# A nanobody interface with a cyanobacterial cyclic nucleotide-binding domain protein

## The starting design

The starting design is a nanobody that lies across the strands and loops of a cyclic nucleotide-binding domain-containing protein from Cyanobacteriota. All structures here are computed, and every effect on binding is a prediction, not a measurement.

Target sequence: MNALDTMRALASKGEVLQIPAGQLIFSSGETGDCMFGVLEGSVELSWNEETGHEIIQAGDVFGAGALVTPEHRRYGNAKAISDCQLLMMNREKFLFAVQESPMFAIELLGSIDQRLRQLKDCTKVS

Starting nanobody: QVQLQESGGGLVQAGGSLRLSCAASGSIDSVNSMGWYRQAPGKLRELVAAITRGGITDYADSVKGRFTISRDNAKNTVYLQMNSLKAEDTAVYYCNALVKPEERYRIYWGQGTQVTVSS

The two are predicted to dock like this:
Amino acid sequence: MNALDTMRALASKGEVLQIPAGQLIFSSGETGDCMFGVLEGSVELSWNEETGHEIIQAGDVFGAGALVTPEHRRYGNAKAISDCQLLMMNREKFLFAVQESPMFAIELLGSIDQRLRQLKDCTKVS
Amino acid sequence: QVQLQESGGGLVQAGGSLRLSCAASGSIDSVNSMGWYRQAPGKLRELVAAITRGGITDYADSVKGRFTISRDNAKNTVYLQMNSLKAEDTAVYYCNALVKPEERYRIYWGQGTQVTVSS
């Protein structure tokens, strides 16, 4: 069970967003009030004037930073690089999911840690 | 509800210019991003240009330097200035908008406007 599976299990029908390739989903500095799960397709996250980027594949999640930081702002840009189906979870449902299924928080931390490890592997250490 | 209305399409000679407009109307708190897509007969719909509320733009490689997207946030309208048109630009052009009403993101599409480039 991963974070996306938990989002799917807790989501209301009709919370799936169809996004065509090339669509800009959000931009750095915008207020964010939801996170996303990638059901189909791929999303590119970018930051630092596009010098950093990361591809989020189907089966993973993104956008939780705006839900957990005090500023509730997007750190980077998100763009669909293929046709996507995205599952949305707003902040209220996110907090409910954490309260009612604490394993969701563990699953989300696991996903974030795996991605952090991948970014670390791409940089020089020491 | 949100509706998108494209205008400005038509027939133009190769090398000419057209300006497309797309106006969003209805119950809108904010338009997060807008874009232009095109579809020629027998081909898949493809991105032409997109613009965020903050003015960040993206373009298909095939139109860079020839097309310019812009928006008027007060009117919730996006424009596509198409210069140096080629026969390959012939297609139906669709506007879309990613809108964030109170509860959730939604994407809306216009009905499309025909652009035909003759030689």

Numbering is sequential along each chain and follows no antibody scheme. The target loop from Pro20 to Ile25 runs through the interface. Binder Asn32, Ser33 and Tyr37 hydrogen-bond to its backbone, while Ser33 and Asn96 bond to target Gln23. Binder Ala50 and Thr52 rest on target Leu24, and framework residues cover target Pro20 and Gly22. In CDR3, Tyr105 lies against the target's strands and Lys100 forms a salt bridge with target Asp33.

## CDR2 and CDR3 near target Leu17, Leu24 and Ile25

The Ala50→Trp mutant has far lower predicted affinity than its parent, the best design so far, which here is the starting design. The CDR2 alanine sets its methyl group against target Leu24, whereas the mutant finds no reliable binding position. The indole is probably too large for the space, and alanine stays.

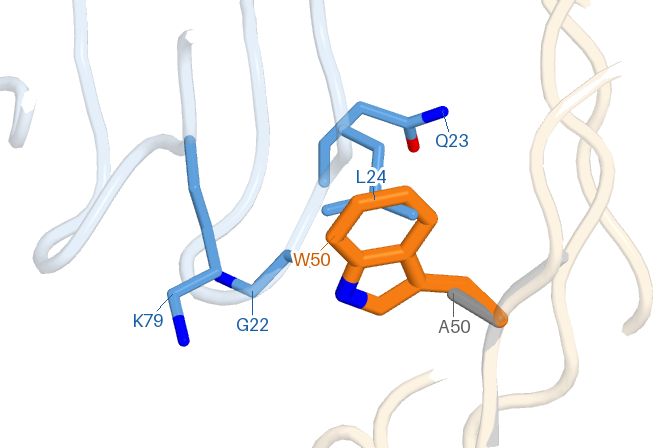
Ala50→Trp is overlaid on the parent's pose near target Gly22, Gln23, Leu24 and Lys79, with the old side chain gray, the new one orange and target residues blue. Only one of the repeated predictions is pictured each time, with dashes for its possible hydrogen bonds; the text follows the consensus of the predictions, so the two can differ.

Where Arg106→Ile is made in CDR3, predicted affinity falls steeply. The arginine only grazes target Leu17, yet the mutant cannot be placed with confidence. The contacts do not explain this loss, although an effect on loop shape is possible. Arginine is retained.

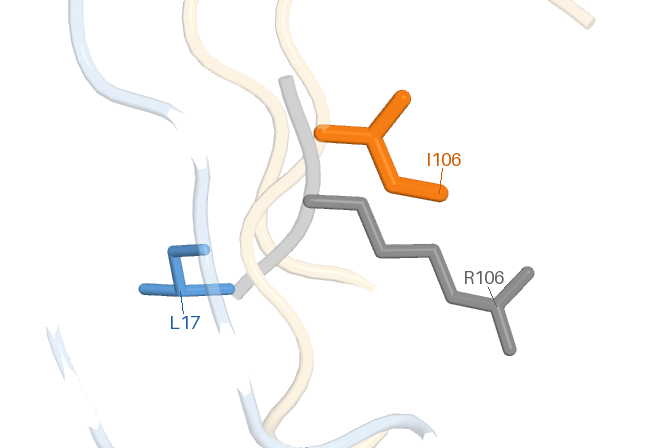
Arg106→Ile is shown beside target Leu17.

Consider Leu98→Arg, also in CDR3. Relative to the parent, expected affinity is greatly lowered. Leucine makes a hydrophobic contact with target Ile25, and no convincing complex emerges with arginine. A long, charged side chain is likely hard to bury there, and the change is dropped.

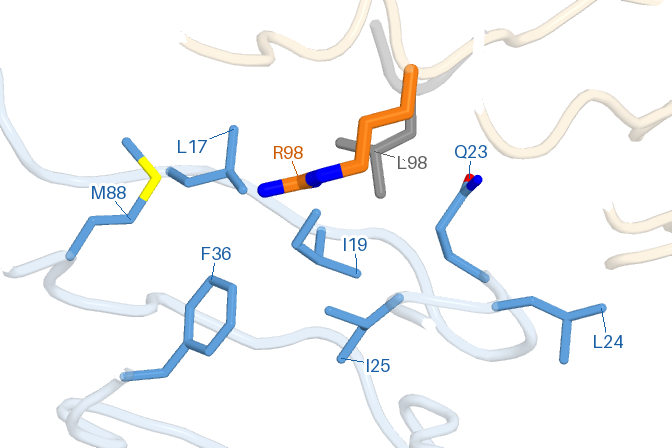
Leu98→Arg is overlaid on the parent's pose near target Leu17, Ile19 and Ile25.

For Thr52→Arg in CDR2, modelled affinity is far below the parent's. The compact threonine sits against target Leu24, while the mutant has no dependable pose. Arginine may crowd the target loop where the chains come close. The parent is unchanged.

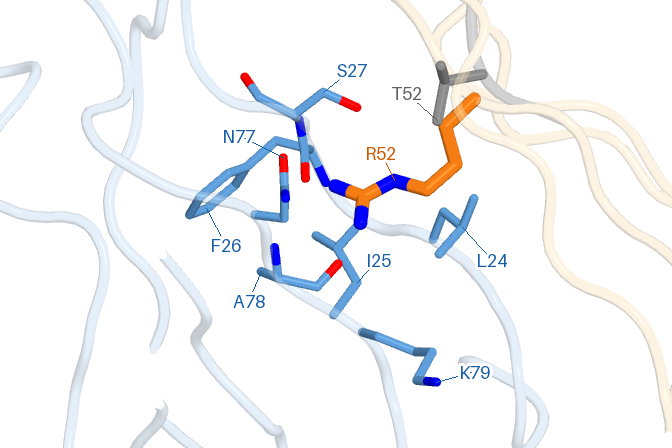
Thr52→Arg is overlaid on the parent's pose near target Leu24, Ser27, Asn77 and Lys79.

With Leu98→Lys, the binder's predicted affinity drops sharply. The parent's contact with target Ile25 gives way to an uncertain arrangement. Lysine is slimmer than arginine but presumably faces the same cost of placing a charge among nonpolar groups, and it too is discarded.

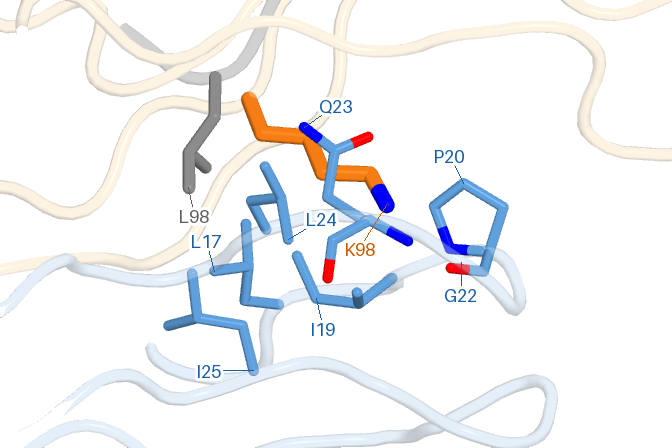
Leu98→Lys is overlaid on the parent's pose near target Ile19, Gln23 and Ile25.

Consider Leu98→Ile. Computed affinity is again much lower than the parent's. Isoleucine matches the size and hydrophobicity of the leucine that meets target Ile25, but yields no trustworthy pose. Charge alone therefore cannot explain the losses at this position. Leucine's particular shape seems to matter, and it is kept.

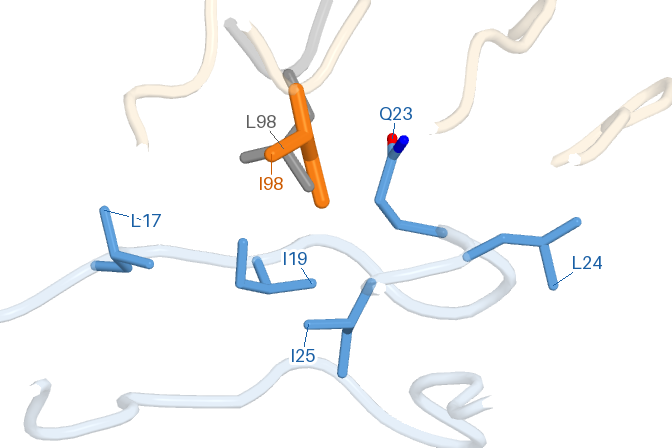
Leu98→Ile is shown with target Leu17, Ile19 and Ile25.

## CDR3 against the target's strands

The Tyr105→Glu mutant has far weaker predicted binding than the parent. The tyrosine ring covers target Leu17, Cys34, Phe36 and Met88, and with glutamate the complex is poorly defined. A carboxylate is probably a bad match for this hydrophobic patch, so the change is set aside.

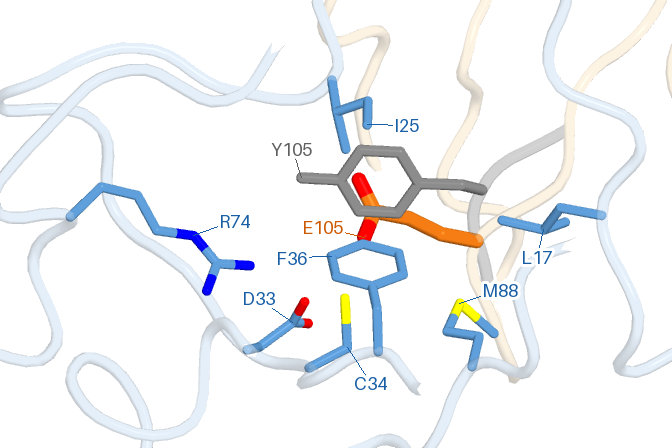
Tyr105→Glu is shown with target Leu17, Cys34, Phe36 and Met88.

Where Tyr105→Ser is made, expected affinity also falls a long way. No reliable pose remains to compare with the ring's broad contact. Serine is uncharged, but appears too small and polar to cover the patch. The parent stands.

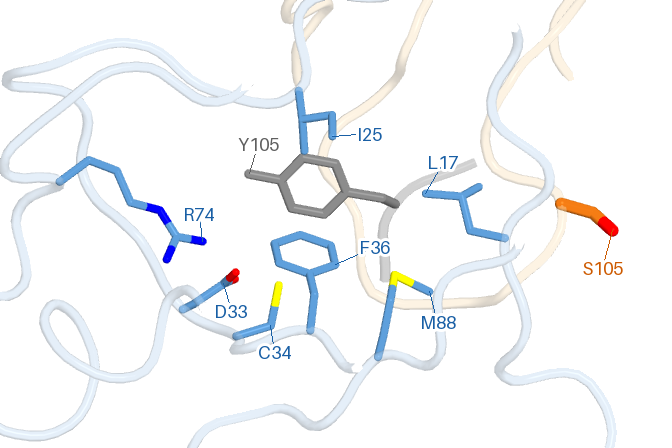
Tyr105→Ser is overlaid on the parent's pose near target Leu17, Cys34, Phe36 and Met88.

Take Tyr105→Leu. Relative to the parent, predicted affinity is about the same. Leucine still reaches target Leu17, Phe36 and Met88, though not Cys34, and binder Ile107 loses contact with target Leu17. Together, the substitutions suggest that position 105 needs hydrophobic bulk more than an aromatic ring. With no gain, tyrosine stays.

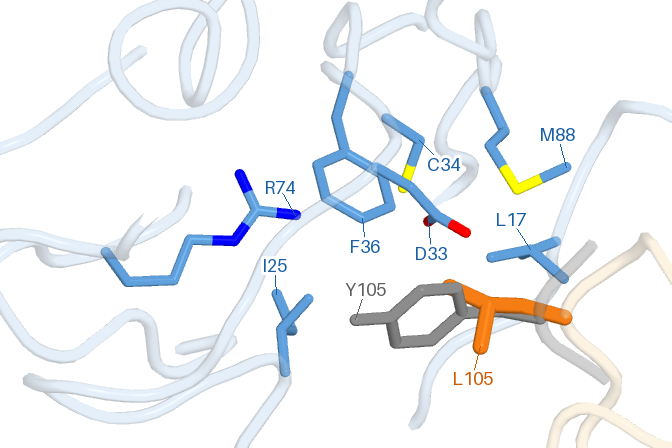
Tyr105→Leu is shown with target Leu17, Cys34, Phe36 and Met88.

## The CDR2 and CDR3 flanks

The CDR2 mutant Ile56→Leu has higher predicted affinity than the parent. Isoleucine only brushes target Leu24, Ser27 and Asn77, whereas leucine settles against Ser27 and Asn77. Branching farther from the backbone may improve the fit, although binder Ile107 loses its contact with target Pro20. This mutant becomes the parent.

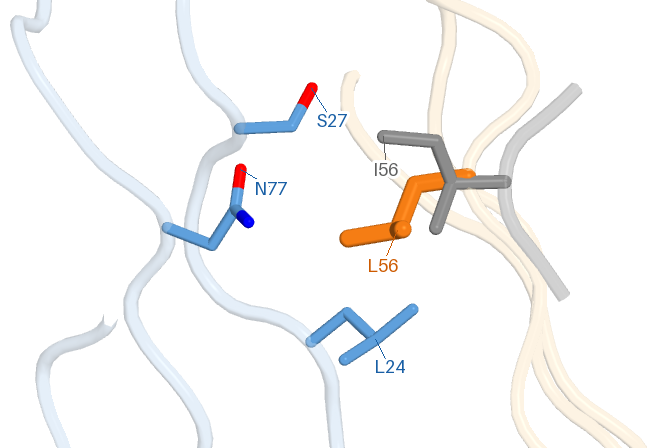
Ile56→Leu is shown with target Leu24, Ser27 and Asn77.

Where Ile107→Val is made in CDR3, modelled affinity is preserved. In the current parent, isoleucine lies against target Ile19 and Gln23, and valine meets Leu17 instead. One modest set of contacts seems to replace another, and the change is not adopted.

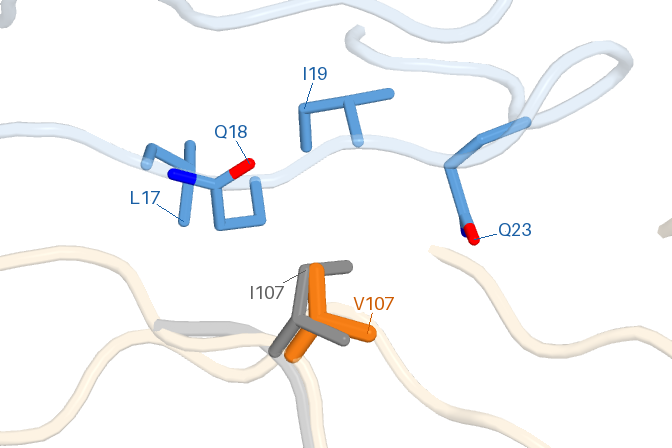
Ile107→Val is shown with target Leu17, Ile19 and Gln23.

Consider Arg104→Leu in CDR3. Relative to the parent, predicted affinity is raised. Arginine hydrogen-bonds to the backbone of target Lys13 in this parent, while leucine rests on target Met88. Nearby, binder Glu103 gains packing and a hydrogen bond with target Asn90, and binder Tyr105 bonds to target Arg74. Packing is lost between binder Ser33 and target Leu24, and between binder Lys100 and target Asp33. A nonpolar partner for the methionine may help the whole loop seat better. Leu104 is carried forward with Leu56.

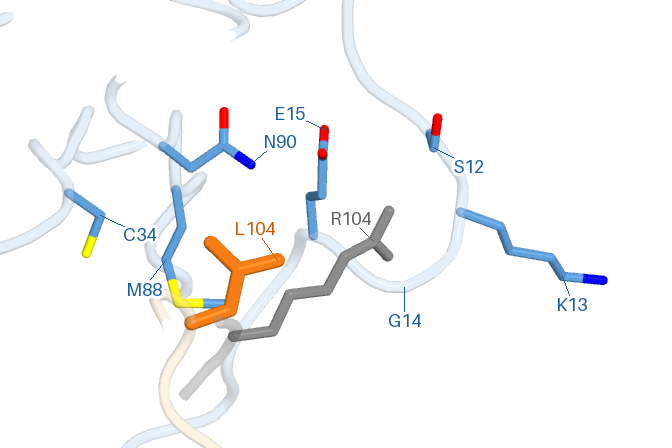
Arg104→Leu is shown with target Lys13, Glu15, Met88 and Asn90.

## CDR2 and CDR1 around target Leu24

For Asp58→Asn in CDR2, computed affinity is higher than the parent's. Aspartate forms a salt bridge with target Lys79. Asparagine gives this up, but hydrogen-bonds to the backbone of target Gly22 and lies against Leu24 and Lys79. Its amide can donate a hydrogen bond, which a carboxylate cannot, and this may suit the loop better.

Elsewhere, binder Tyr37 gains a bond to the backbone of target Pro20, and binder Ala50 and Thr52 meet target Gln23 and Ser27, respectively. Binder Ser33 loses its bond to target Gln23. Asn58 joins the parent.

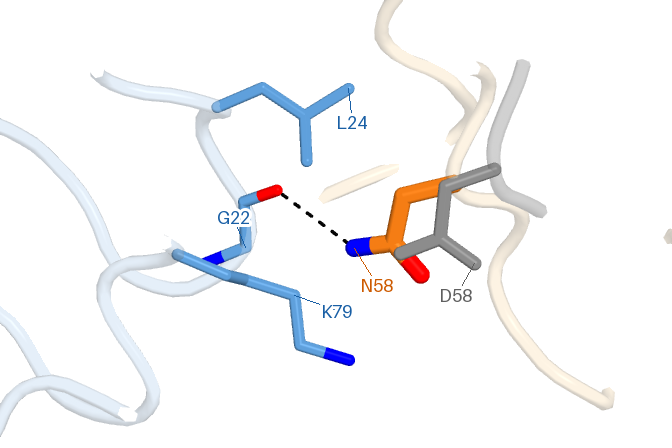
Asp58→Asn is shown with target Gly22, Leu24 and Lys79.

With Leu56→Phe, the binder's expected affinity holds steady. The ring keeps leucine's contacts with target Leu24, Ser27 and Asn77 and adds target Glu50, while binder Ser33 regains packing against target Leu24. However, binder Lys100 loses a bond to the backbone of target Thr31, and binder Glu103 loses packing with target Asp33 and Asn90. These shifts may cancel, and leucine is kept.

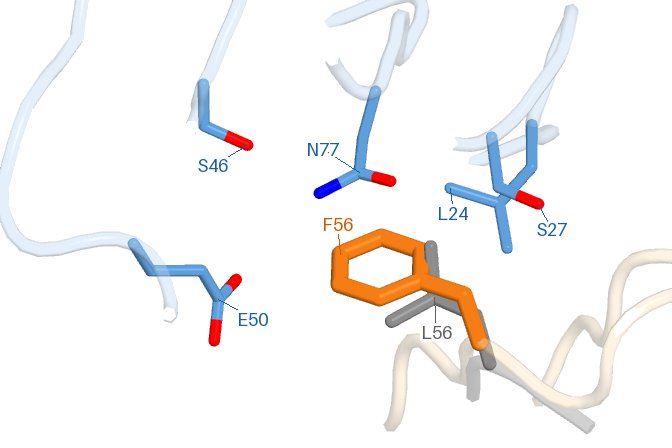
Leu56→Phe is shown with target Leu24, Ser27, Glu50 and Asn77.

Consider Thr57→Met in CDR2. Predicted affinity is neither clearly raised nor lowered relative to the parent. Both side chains merely skim target Leu24, so the extra length apparently finds nothing to engage. Threonine remains.

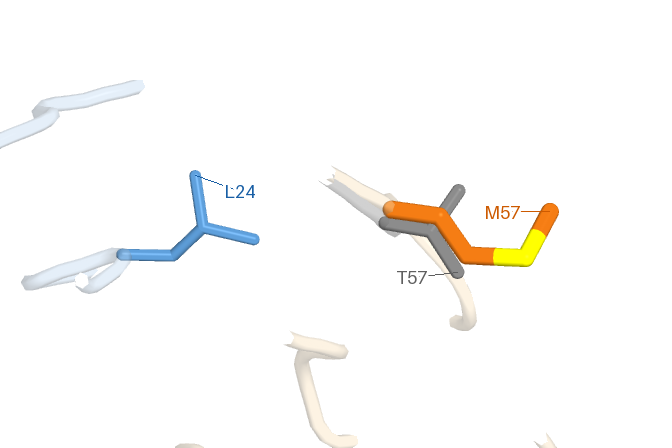
Thr57→Met is shown beside target Leu24.

The Leu56→Val mutant is similar to the parent in modelled affinity. Valine keeps contact with target Ser27 but loses Leu24 and Asn77, and binder Tyr105 moves off target Leu17. The thinner contacts do not explain the unchanged result. Because valine branches like isoleucine, branching alone cannot account for leucine's earlier gain either. Leucine stays.

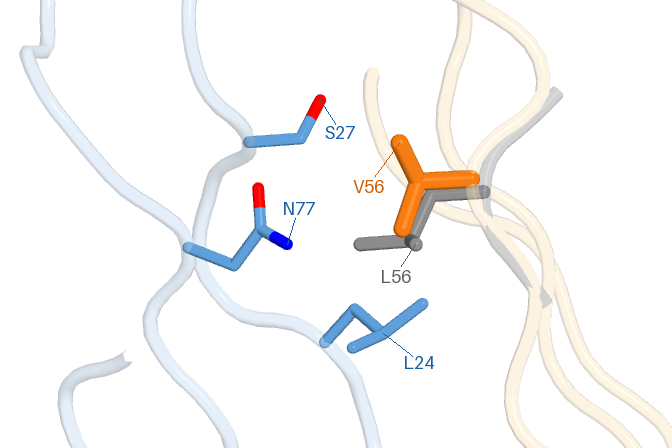
Leu56→Val is shown with target Leu24, Ser27 and Asn77.

Where Ser33→Arg is made in CDR1, predicted affinity plunges. Serine hydrogen-bonds to the backbone of target Leu24, and the mutant has no well-defined bound position. Arginine probably cannot fit so close to the target's main chain. The change is rejected.

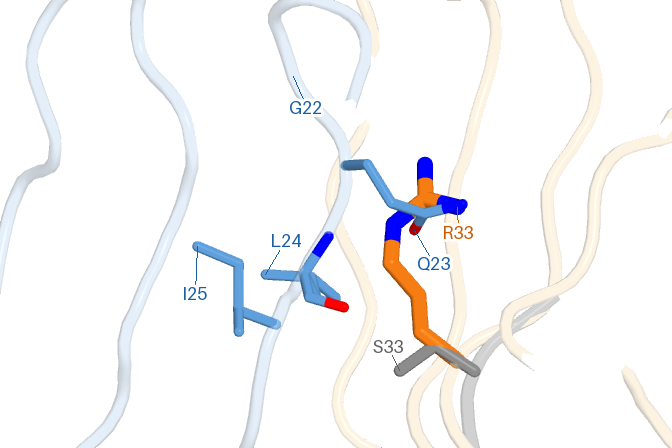
Ser33→Arg is overlaid on the parent's pose near target Gly22, Gln23, Leu24 and Ile25.

## The whole interface

The best design overall combines Ile56→Leu, Asp58→Asn and Arg104→Leu. Its predicted binding is far better than the starting design's, and its interface is modelled with confidence.

Final nanobody: QVQLQESGGGLVQAGGSLRLSCAASGSIDSVNSMGWYRQAPGKLRELVAAITRGGLTNYADSVKGRFTISRDNAKNTVYLQMNSLKAEDTAVYYCNALVKPEELYRIYWGQGTQVTVSS

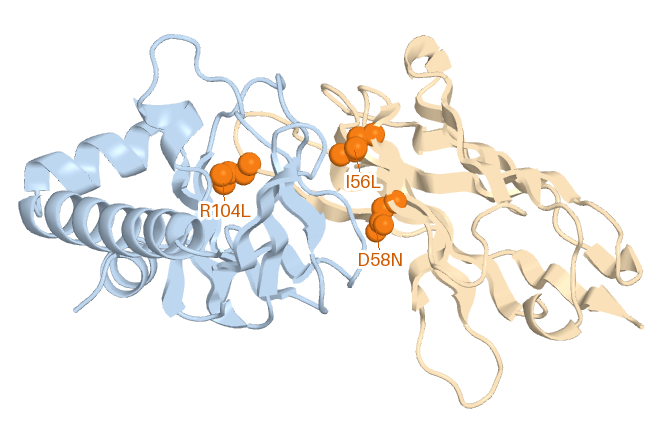
The final complex is shown with the target pale blue, the binder pale orange and the side chains that differ from the start as orange spheres.

The predictions favor a binder that fits closely along the target's Pro20–Ser27 loop. Binder Asn32, Ser33, Tyr37 and Asn58 supply hydrogen bonds to its backbone, and a neutral amide is preferred to aspartate at 58 despite the lost salt bridge. Small side chains suit binder positions 33, 50 and 52. At 56, leucine is favored over isoleucine, with phenylalanine and valine comparable to leucine.

They also favor hydrophobic cover for target Leu17, Ile25, Phe36 and Met88. The binder provides it with leucine at 98 and 104, tyrosine or leucine at 105, and isoleucine or valine at 107. The polar links from binder Asn96 to target Gln23 and from binder Lys100 to target Asp33 appear in both the starting and final models, though no mutant tests them.

The models argue against bulky residues at binder positions 33, 50 and 52, positive charge or even isoleucine at 98, and acidic or small polar residues at 105. They also disfavor replacing binder Arg106 with isoleucine, however slight its contact with the target looks.